# Fitting a nanobody to dynein light chain

A methionine at the very start of the target chain was the most distinctive residue of this site: the starting nanobody's framework and its binding loops CDR2 and CDR3 all converged on it. The target was dynein light chain from Digenea, and the site also took in a helix face and neighboring strands and loops.

Target sequence: MKFCIRKTEMAELMQKDVITATTEALQQYDTEKDICAYLKKVFDKKYGPTWHCVVGHHYGSFITHDSGDFIYMDIGNVGLLLFRCG

Starting nanobody: QWQLVESGGGLVQAGGSLRLSCTASGFTFSDYGMGWYRQTAGNEREWVAFITRKRYRLYADSVKGRFTISRDNAKNTVYLQMNSLKPEDTAVYYCAASTLRPGGNDFESNPYWGQGTPVTVSS

Co-folded model of the target and the binder:
């Protein structure tokens, strides 16, 4: 199973930080809510507020984000959306 | 030294069910995520399902809603309950332990494949 980046504006180093934080979250938590909370917390701390995260199986989204601060990634059958706006 | 032994495969009619088991030894099972993979002749192994050490579950789209992964850490065993089986589920099924660590780039790094358990689904 691989992480599949579907769409992003992030630099390569920031993309690696998303994968690292996602891996850490999956080792610690068993709900989408807690996985999201961890990613938001890590990115708020490292890159500054305000980050938002959605993890789920089926959803539509329409969001505005700060330039460069956006990623959408698949983890098996689960989509991860992480972006900064604020 | 690490061993993974798959069992529970067989012949079943379409619409039927099978439960696969994979018993692990030689490592601390509860520290690892576990996955199921399948392979048909002449093709690469295809990921089927994954369960983290904390029991978060992930599935390939082709099996979602039909297959359920679970684990029993006391028995060092991961299971795959396969319901509503289709002929396209015919394959040899393998389990794998994940060495996933903080900072890893994917869930899969498995040097220790078992022999697999064959599943045939007749129409």
């Amino acid at each position: 199973m691989k992480f599949c980046i579907r769409k992003t504006e992030m630099a390569e180093l920031m993309q690696k930080d998303v994968i690292t934080a996602t891996t850490e979250a999956l080792q610690q938590y068993d709900t989408e809510k807690d996985i999201c909370a961890y990613l938001k917390k890590v990115f708020d701390k490292k890159y500054g507020p305000t980050w938002h995260c959605v993890v789920g199986h089926h959803y539509g989204s329409f969001i505005t984000h700060d330039s460069g601060d956006f990623i959408y990634m698949d983890i098996g059958n689960v989509g991860l959306l992480l972006f900064r706006c604020g | 030294q690490w061993q993974l032994v798959e069992s529970g495969g067989g012949l079943v009619q379409a619409g039927g069910s099978l439960r696969l088991s994979c018993t692990a030894s030689g490592f601390t099972f509860s520290d690892y995520g576990m996955g199921w993979y399948r392979q048909t002749a002449g093709n690469e192994r295809e990921w089927v399902a994954f369960i983290t050490r904390k029991r978060y579950r992930l599935y390939a789209d082709s099996v979602k809603g039909r297959f359920t992964i679970s684990r029993d850490n006391a028995k060092n065993t991961v299971y795959l309950q396969m319901n509503s089986l289709k002929p396209e589920d015919t394959a040899v099924y393998y389990c794998a332990a994940s060495t996933l660590r903080p900072g890893g780039n994917d869930f899969e790094s498995n040097p220790y494949w078992g022999q697999g358990t064959p599943v045939t689904v007749s129409s």

All structures and outcomes here were predictions, with no affinity measurements behind them. Residues were numbered sequentially along each chain, not by an antibody scheme. Every swap was made in the nanobody, and each mutant was compared with the current lead, the best design up to that point.

## 1. Asn105→Leu + Phe107→Leu

In CDR3, Asn105 rested on target Ile19, and Phe107 on target Met1, Phe3, Leu26 and Ile75. The double mutant ranked higher and became the current lead.

Leu105 kept Ile19, while Leu107 traded Ile75 for Thr23. Their backbones formed hydrogen bonds with the target backbone at Phe3 and Met1, respectively. The loop may have settled more closely along the start of the target chain, although neither swap could be credited alone.

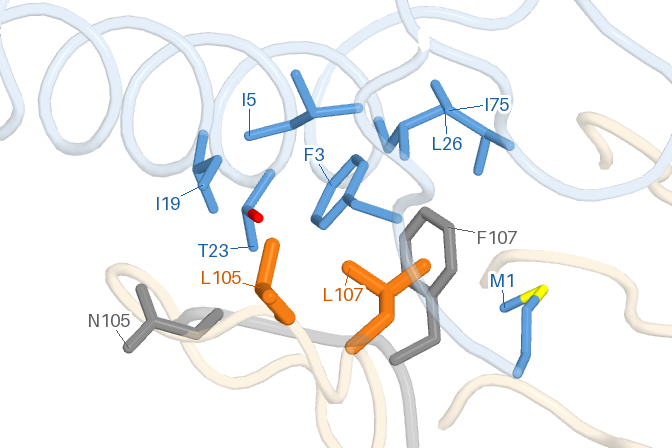
Asn105→Leu + Phe107→Leu, with old side chains in gray, new ones in orange and target residues, including Met1, Phe3 and Ile19, in blue. Each close-up shows one of several predicted models, with close polar atoms joined by dashes; some don't hold up in repeat predictions, and the text doesn't count them.

## 2. Gly103→Ser

The backbone of Gly103, in CDR3, hydrogen-bonded to target Thr20. The calculation favored serine, and the swap was kept.

Ser103 made no lasting contact with the target, but its neighbor Pro102 gained one with target Ile19. Serine allows fewer backbone conformations than glycine, so the benefit may have come from shaping the loop.

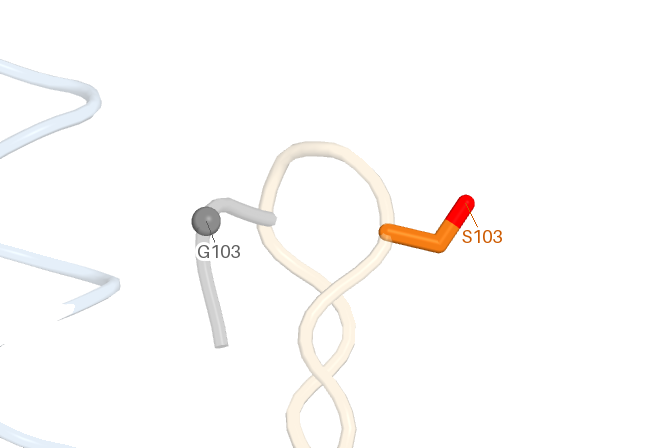
Gly103→Ser, with the old binder laid onto the new pose and no target residue near enough to draw.

## 3. Leu58→Phe

Leu58 of CDR2 sat in a hydrophobic patch formed by target Met1, Ile75 and Val78. Phenylalanine was expected to hurt, so leucine stayed.

The ring held those contacts and added target Leu26, but binder Tyr59 lost its backbone-to-backbone hydrogen bond with target Asn77, and binder Thr52 and Leu105 also lost packing. The extra bulk probably displaced well-seated neighbors.

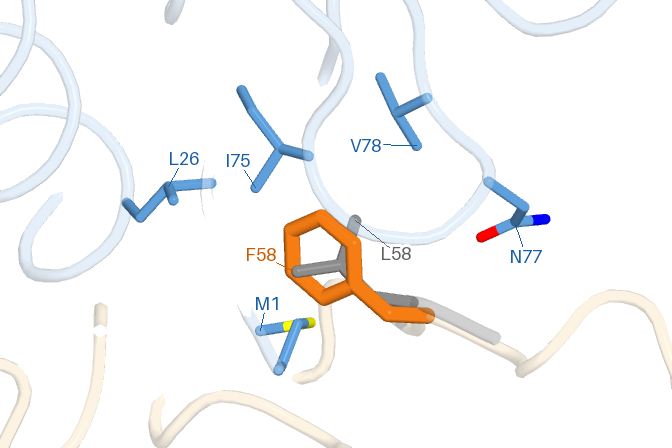
Leu58→Phe among target Met1, Leu26, Ile75, Asn77 and Val78.

## 4. Tyr56→Ala

Tyr56 of CDR2 lay against target Leu26, Asp30, Glu32 and Ile35, and hydrogen-bonded to Glu32. The mutant ranked far lower and was dropped.

Ala56 had no stable contact, and the nanobody adopted a different pose. Tyrosine offers a broad ring for nonpolar neighbors and a hydroxyl for polar ones, so cutting it to a methyl group likely removed an anchor.

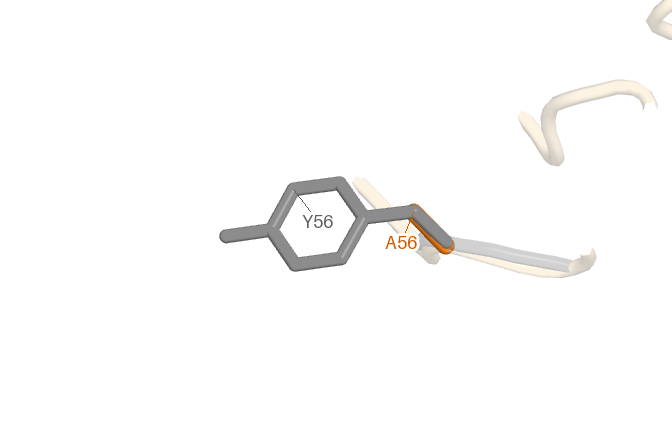
Tyr56→Ala, with the old binder superimposed on the new pose and no target residue within drawing range.

## 5. Tyr56→Arg

Arginine next replaced the same tyrosine, which spanned target Leu26, Asp30, Glu32 and Ile35. This swap was strongly disfavored by the calculation, and the current lead stood.

No reliable pose emerged, so new contacts could not be assigned. A positive charge might seem to suit the nearby acids, but the alanine and arginine results together suggested a need for tyrosine's shape.

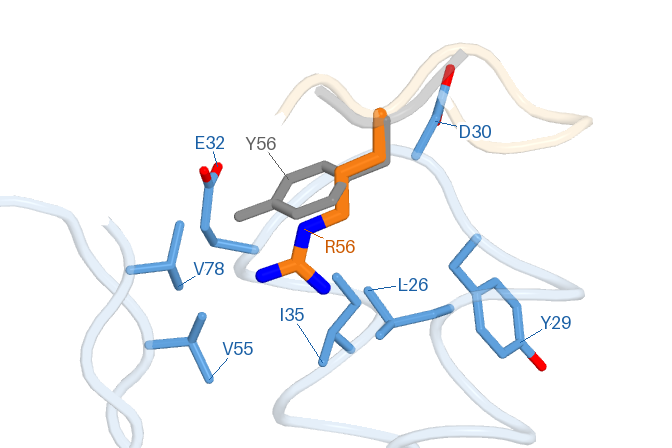
Tyr56→Arg laid onto the earlier design's pose, near target Leu26, Asp30, Glu32 and Ile35.

## 6. Glu108→Asp

Glu108 of CDR3 touched target Met1 and hydrogen-bonded to its backbone. Aspartate was expected to enhance affinity and was carried forward.

Asp108 preserved both interactions. Elsewhere, the backbone of binder Thr99 gained a hydrogen bond to target Gln27, and binder Leu105 regained contact with target Ile19. Being one methylene shorter, aspartate may have drawn the loop closer while keeping the same charge.

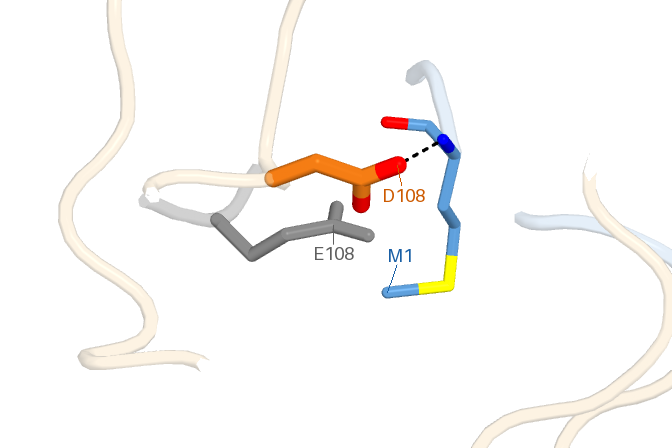
Glu108→Asp beside target Met1.

## 7. Lys54→Leu

In CDR2, Lys54 leaned on target Gln28. A large reduction in affinity was expected with leucine, which was not adopted.

Leu54 still touched Gln28, but binder Pro102 lost target Ile19, and binder Asp106 lost its salt bridge with target Lys2. A branched, nonpolar side chain may have suited this polar edge poorly, although the local contacts did not explain so large an effect.

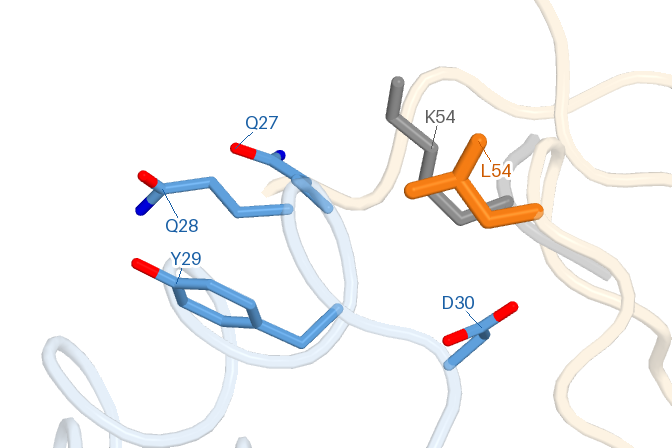
Lys54→Leu alongside target Gln27, Gln28, Tyr29 and Asp30.

## 8. Pro102→Tyr

Pro102 of CDR3 nestled against Ile19 and Thr23 on the target helix. The calculation strongly disfavored tyrosine, and proline remained.

Tyr102 only grazed Thr23, and binder Thr99, Leu105 and Asp106 each lost an interaction. Proline's compact ring probably both fitted the helix surface and held the surrounding loop in shape.

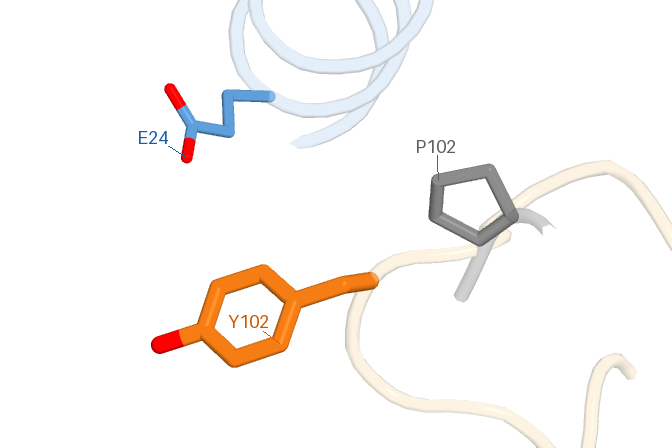
Pro102→Tyr near target Glu24, with the old binder laid onto the new pose.

## 9. Tyr56→Arg

This swap recurred, now in a lead carrying Asp108, with Tyr56 still contacting target Leu26, Asp30, Glu32 and Ile35. Once more the mutant ranked far lower and was discarded.

Again the nanobody could not be placed with confidence. The change in CDR3 had apparently done nothing to relieve its dependence on this tyrosine.

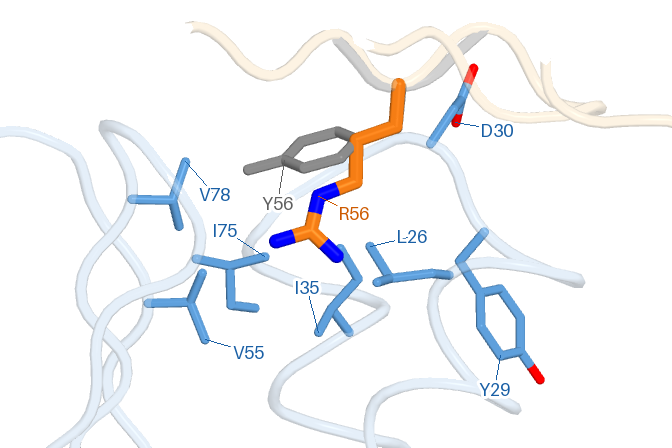
Tyr56→Arg superimposed on the earlier design's pose, near target Leu26, Asp30, Ile35 and Val78.

## 10. Leu58→Val + Leu100→Tyr

Leu58 of CDR2 contacted target Met1, Ile75 and Val78, while Leu100 of CDR3 lay on target Gln27. Together the swaps were expected to hurt greatly, and neither was kept.

The pose was too uncertain to interpret. Valine may have underfilled the hydrophobic patch, or tyrosine may have crowded the helix, but the pair left these possibilities unresolved.

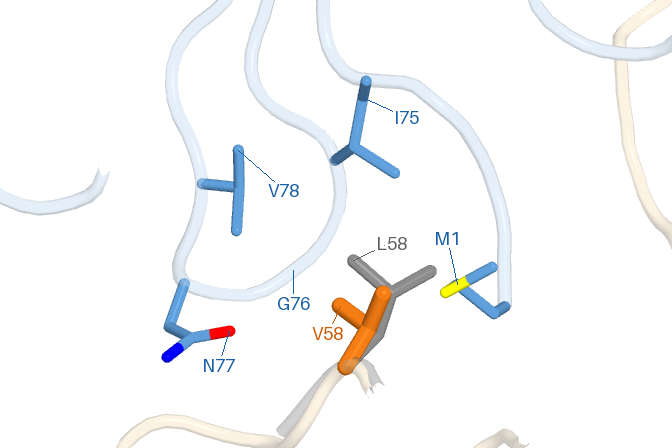
Leu58→Val with target Met1, Ile75, Gly76, Asn77 and Val78.

## 11. Tyr59→Gln

Tyr59 of CDR2 touched target Asn77 and used its own backbone to hydrogen-bond with it. Glutamine was expected to help, and this mutant became the current lead.

Gln59 retained all these interactions, showing that they did not require the ring. Meanwhile, binder Leu58 lost target Met1, and binder Asp106 lost its salt bridge with target Lys2. The contacts offered no explanation for the gain.

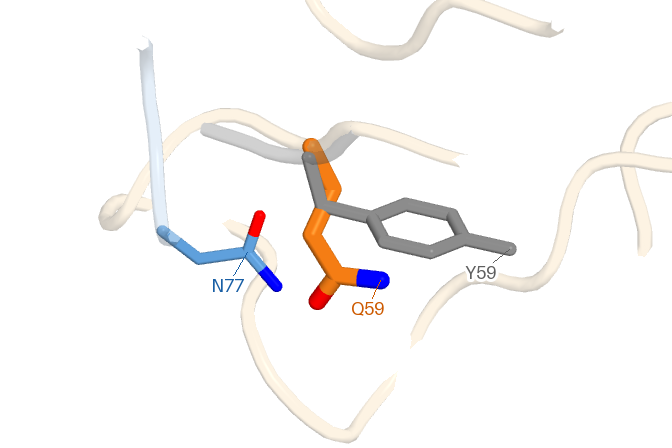
Tyr59→Gln next to target Asn77.

## 12. Arg53→Asn

Arg53 reached from CDR2 to hydrogen-bond with the backbone of target Gln27. With asparagine the design ranked far lower, so arginine was retained.

Asn53 merely brushed target Leu26 and Gln27, and binder Leu105 lost its packing against target Phe3. Asparagine was probably too short to make arginine's bond, and the contacts gained by binder Leu100 and Asp106 did not compensate.

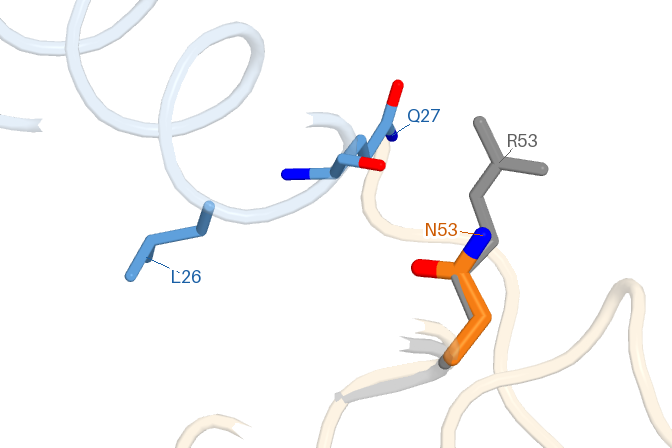
Arg53→Asn beside target Leu26 and Gln27.

## 13. Leu107→Tyr

Leu107 of CDR3 fitted against target Met1 and Phe3, with a backbone-to-backbone hydrogen bond to Met1. Tyrosine was expected to reduce affinity sharply and was set aside.

Tyr107 touched both residues, but that hydrogen bond disappeared, as did the one between binder Leu105 and target Phe3. The starting design, with Phe107, had also lacked these bonds, suggesting that an aromatic ring here obstructed backbone pairing.

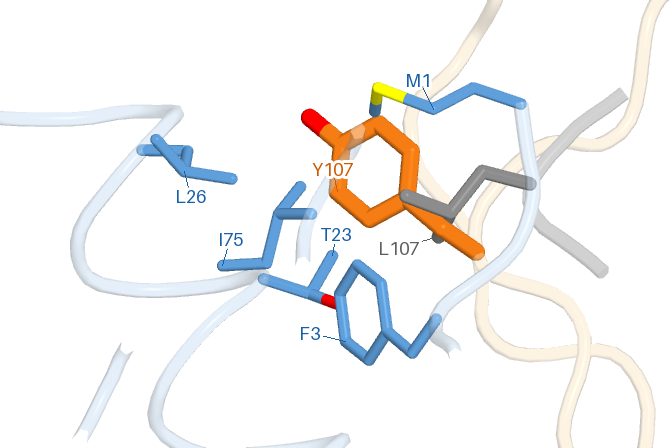
Leu107→Tyr amid target Met1, Phe3, Thr23, Leu26 and Ile75.

## 14. Arg53→Glu

This swap reversed the charge of the CDR2 arginine that bonded to the backbone of target Gln27. The calculation disfavored it, leaving the current lead unchanged.

Glu53 found no steady partner, and binder Thr99 lost its bond to Gln27, though binder Leu100 gained one. Because neutral asparagine had fared even worse, the loss of a long hydrogen-bond donor seemed a better explanation than charge repulsion.

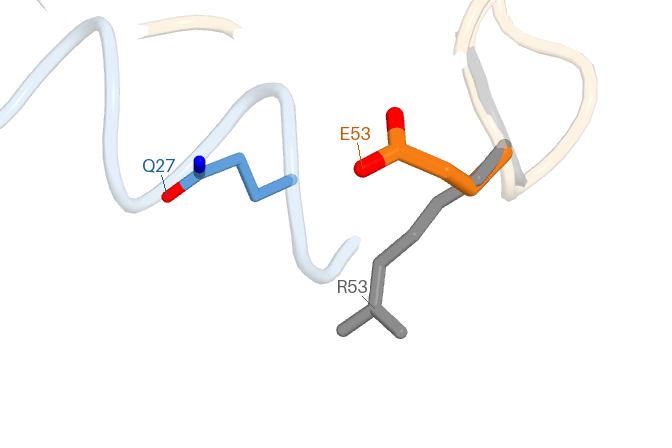
Arg53→Glu near target Gln27.

## 15. Lys54→Thr

Threonine took the place of the CDR2 lysine resting on target Gln28. The mutant ranked lower and was not pursued.

Thr54 kept that contact and even added a hydrogen bond to the backbone of target Tyr29. Both threonine and leucine lacked lysine's length and positive charge, which may have mattered near target Asp30.

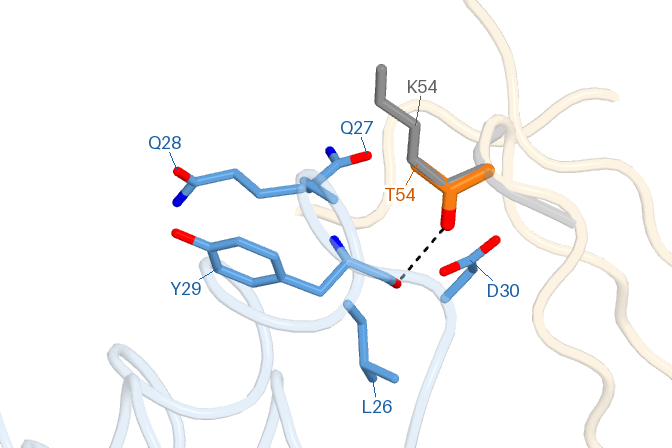
Lys54→Thr along the target stretch from Leu26 to Asp30.

## 16. Leu100→Met

By now Leu100 of CDR3 covered target Leu26 and Gln27. Methionine was expected to hurt, so leucine stayed.

Met100 touched the same residues and added a hydrogen bond from its backbone to Gln27, so the contacts did not account for the result. Holding a more flexible side chain in place may have carried a cost.

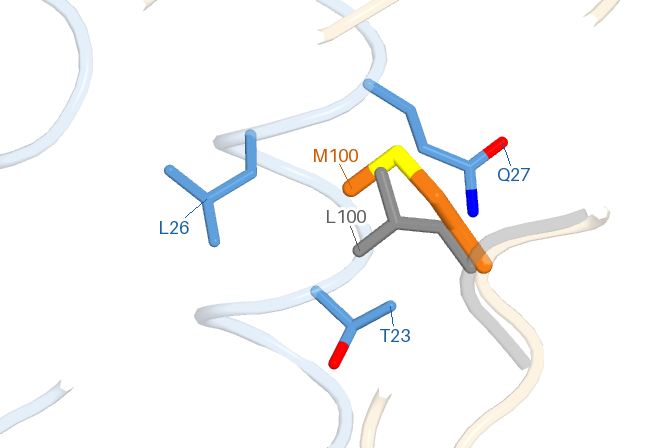
Leu100→Met against target Thr23, Leu26 and Gln27.

## The resulting design

The best design was mutant 11, carrying Gly103→Ser + Asn105→Leu + Phe107→Leu + Glu108→Asp + Tyr59→Gln. It ranked far higher than the starting nanobody, and its interface was predicted with confidence.

Final sequence: QWQLVESGGGLVQAGGSLRLSCTASGFTFSDYGMGWYRQTAGNEREWVAFITRKRYRLQADSVKGRFTISRDNAKNTVYLQMNSLKPEDTAVYYCAASTLRPSGLDLDSNPYWGQGTPVTVSS

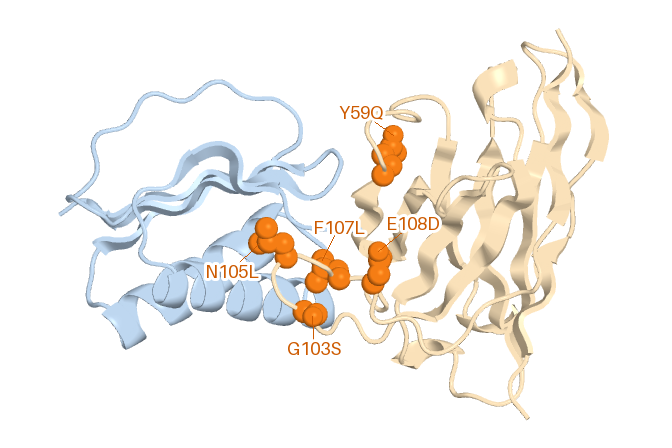
The whole final complex, with the target in pale blue, the binder in pale orange and side chains that differ from the start as orange spheres.

## What this target wanted from a binder

In CDR2, the predictions favored Tyr56 as an anchor, with its ring against target Leu26 and Ile35 and a hydrogen bond to Glu32. They preferred long, positively charged Arg53 and Lys54 near target Gln27 and Gln28, and medium-sized, nonpolar Leu58 on target Ile75 and Val78. Binder position 59 held target Asn77 through backbone hydrogen bonds, with glutamine preferred over tyrosine.

In CDR3, they favored Leu100 and compact Pro102 on the target helix, followed by serine rather than glycine at 103. Leu105 and Leu107, introduced together, paired their backbones with target Phe3 and Met1. The short acid Asp108 also held Met1, as did the untested binder residues Trp47 and Phe50.

The predictions argued against aromatic bulk at binder positions 58, 102 and 107, against alanine or arginine at 56, and against giving up the basic side chains at 53 and 54. An added contact or hydrogen bond was not enough by itself to make a design rank higher.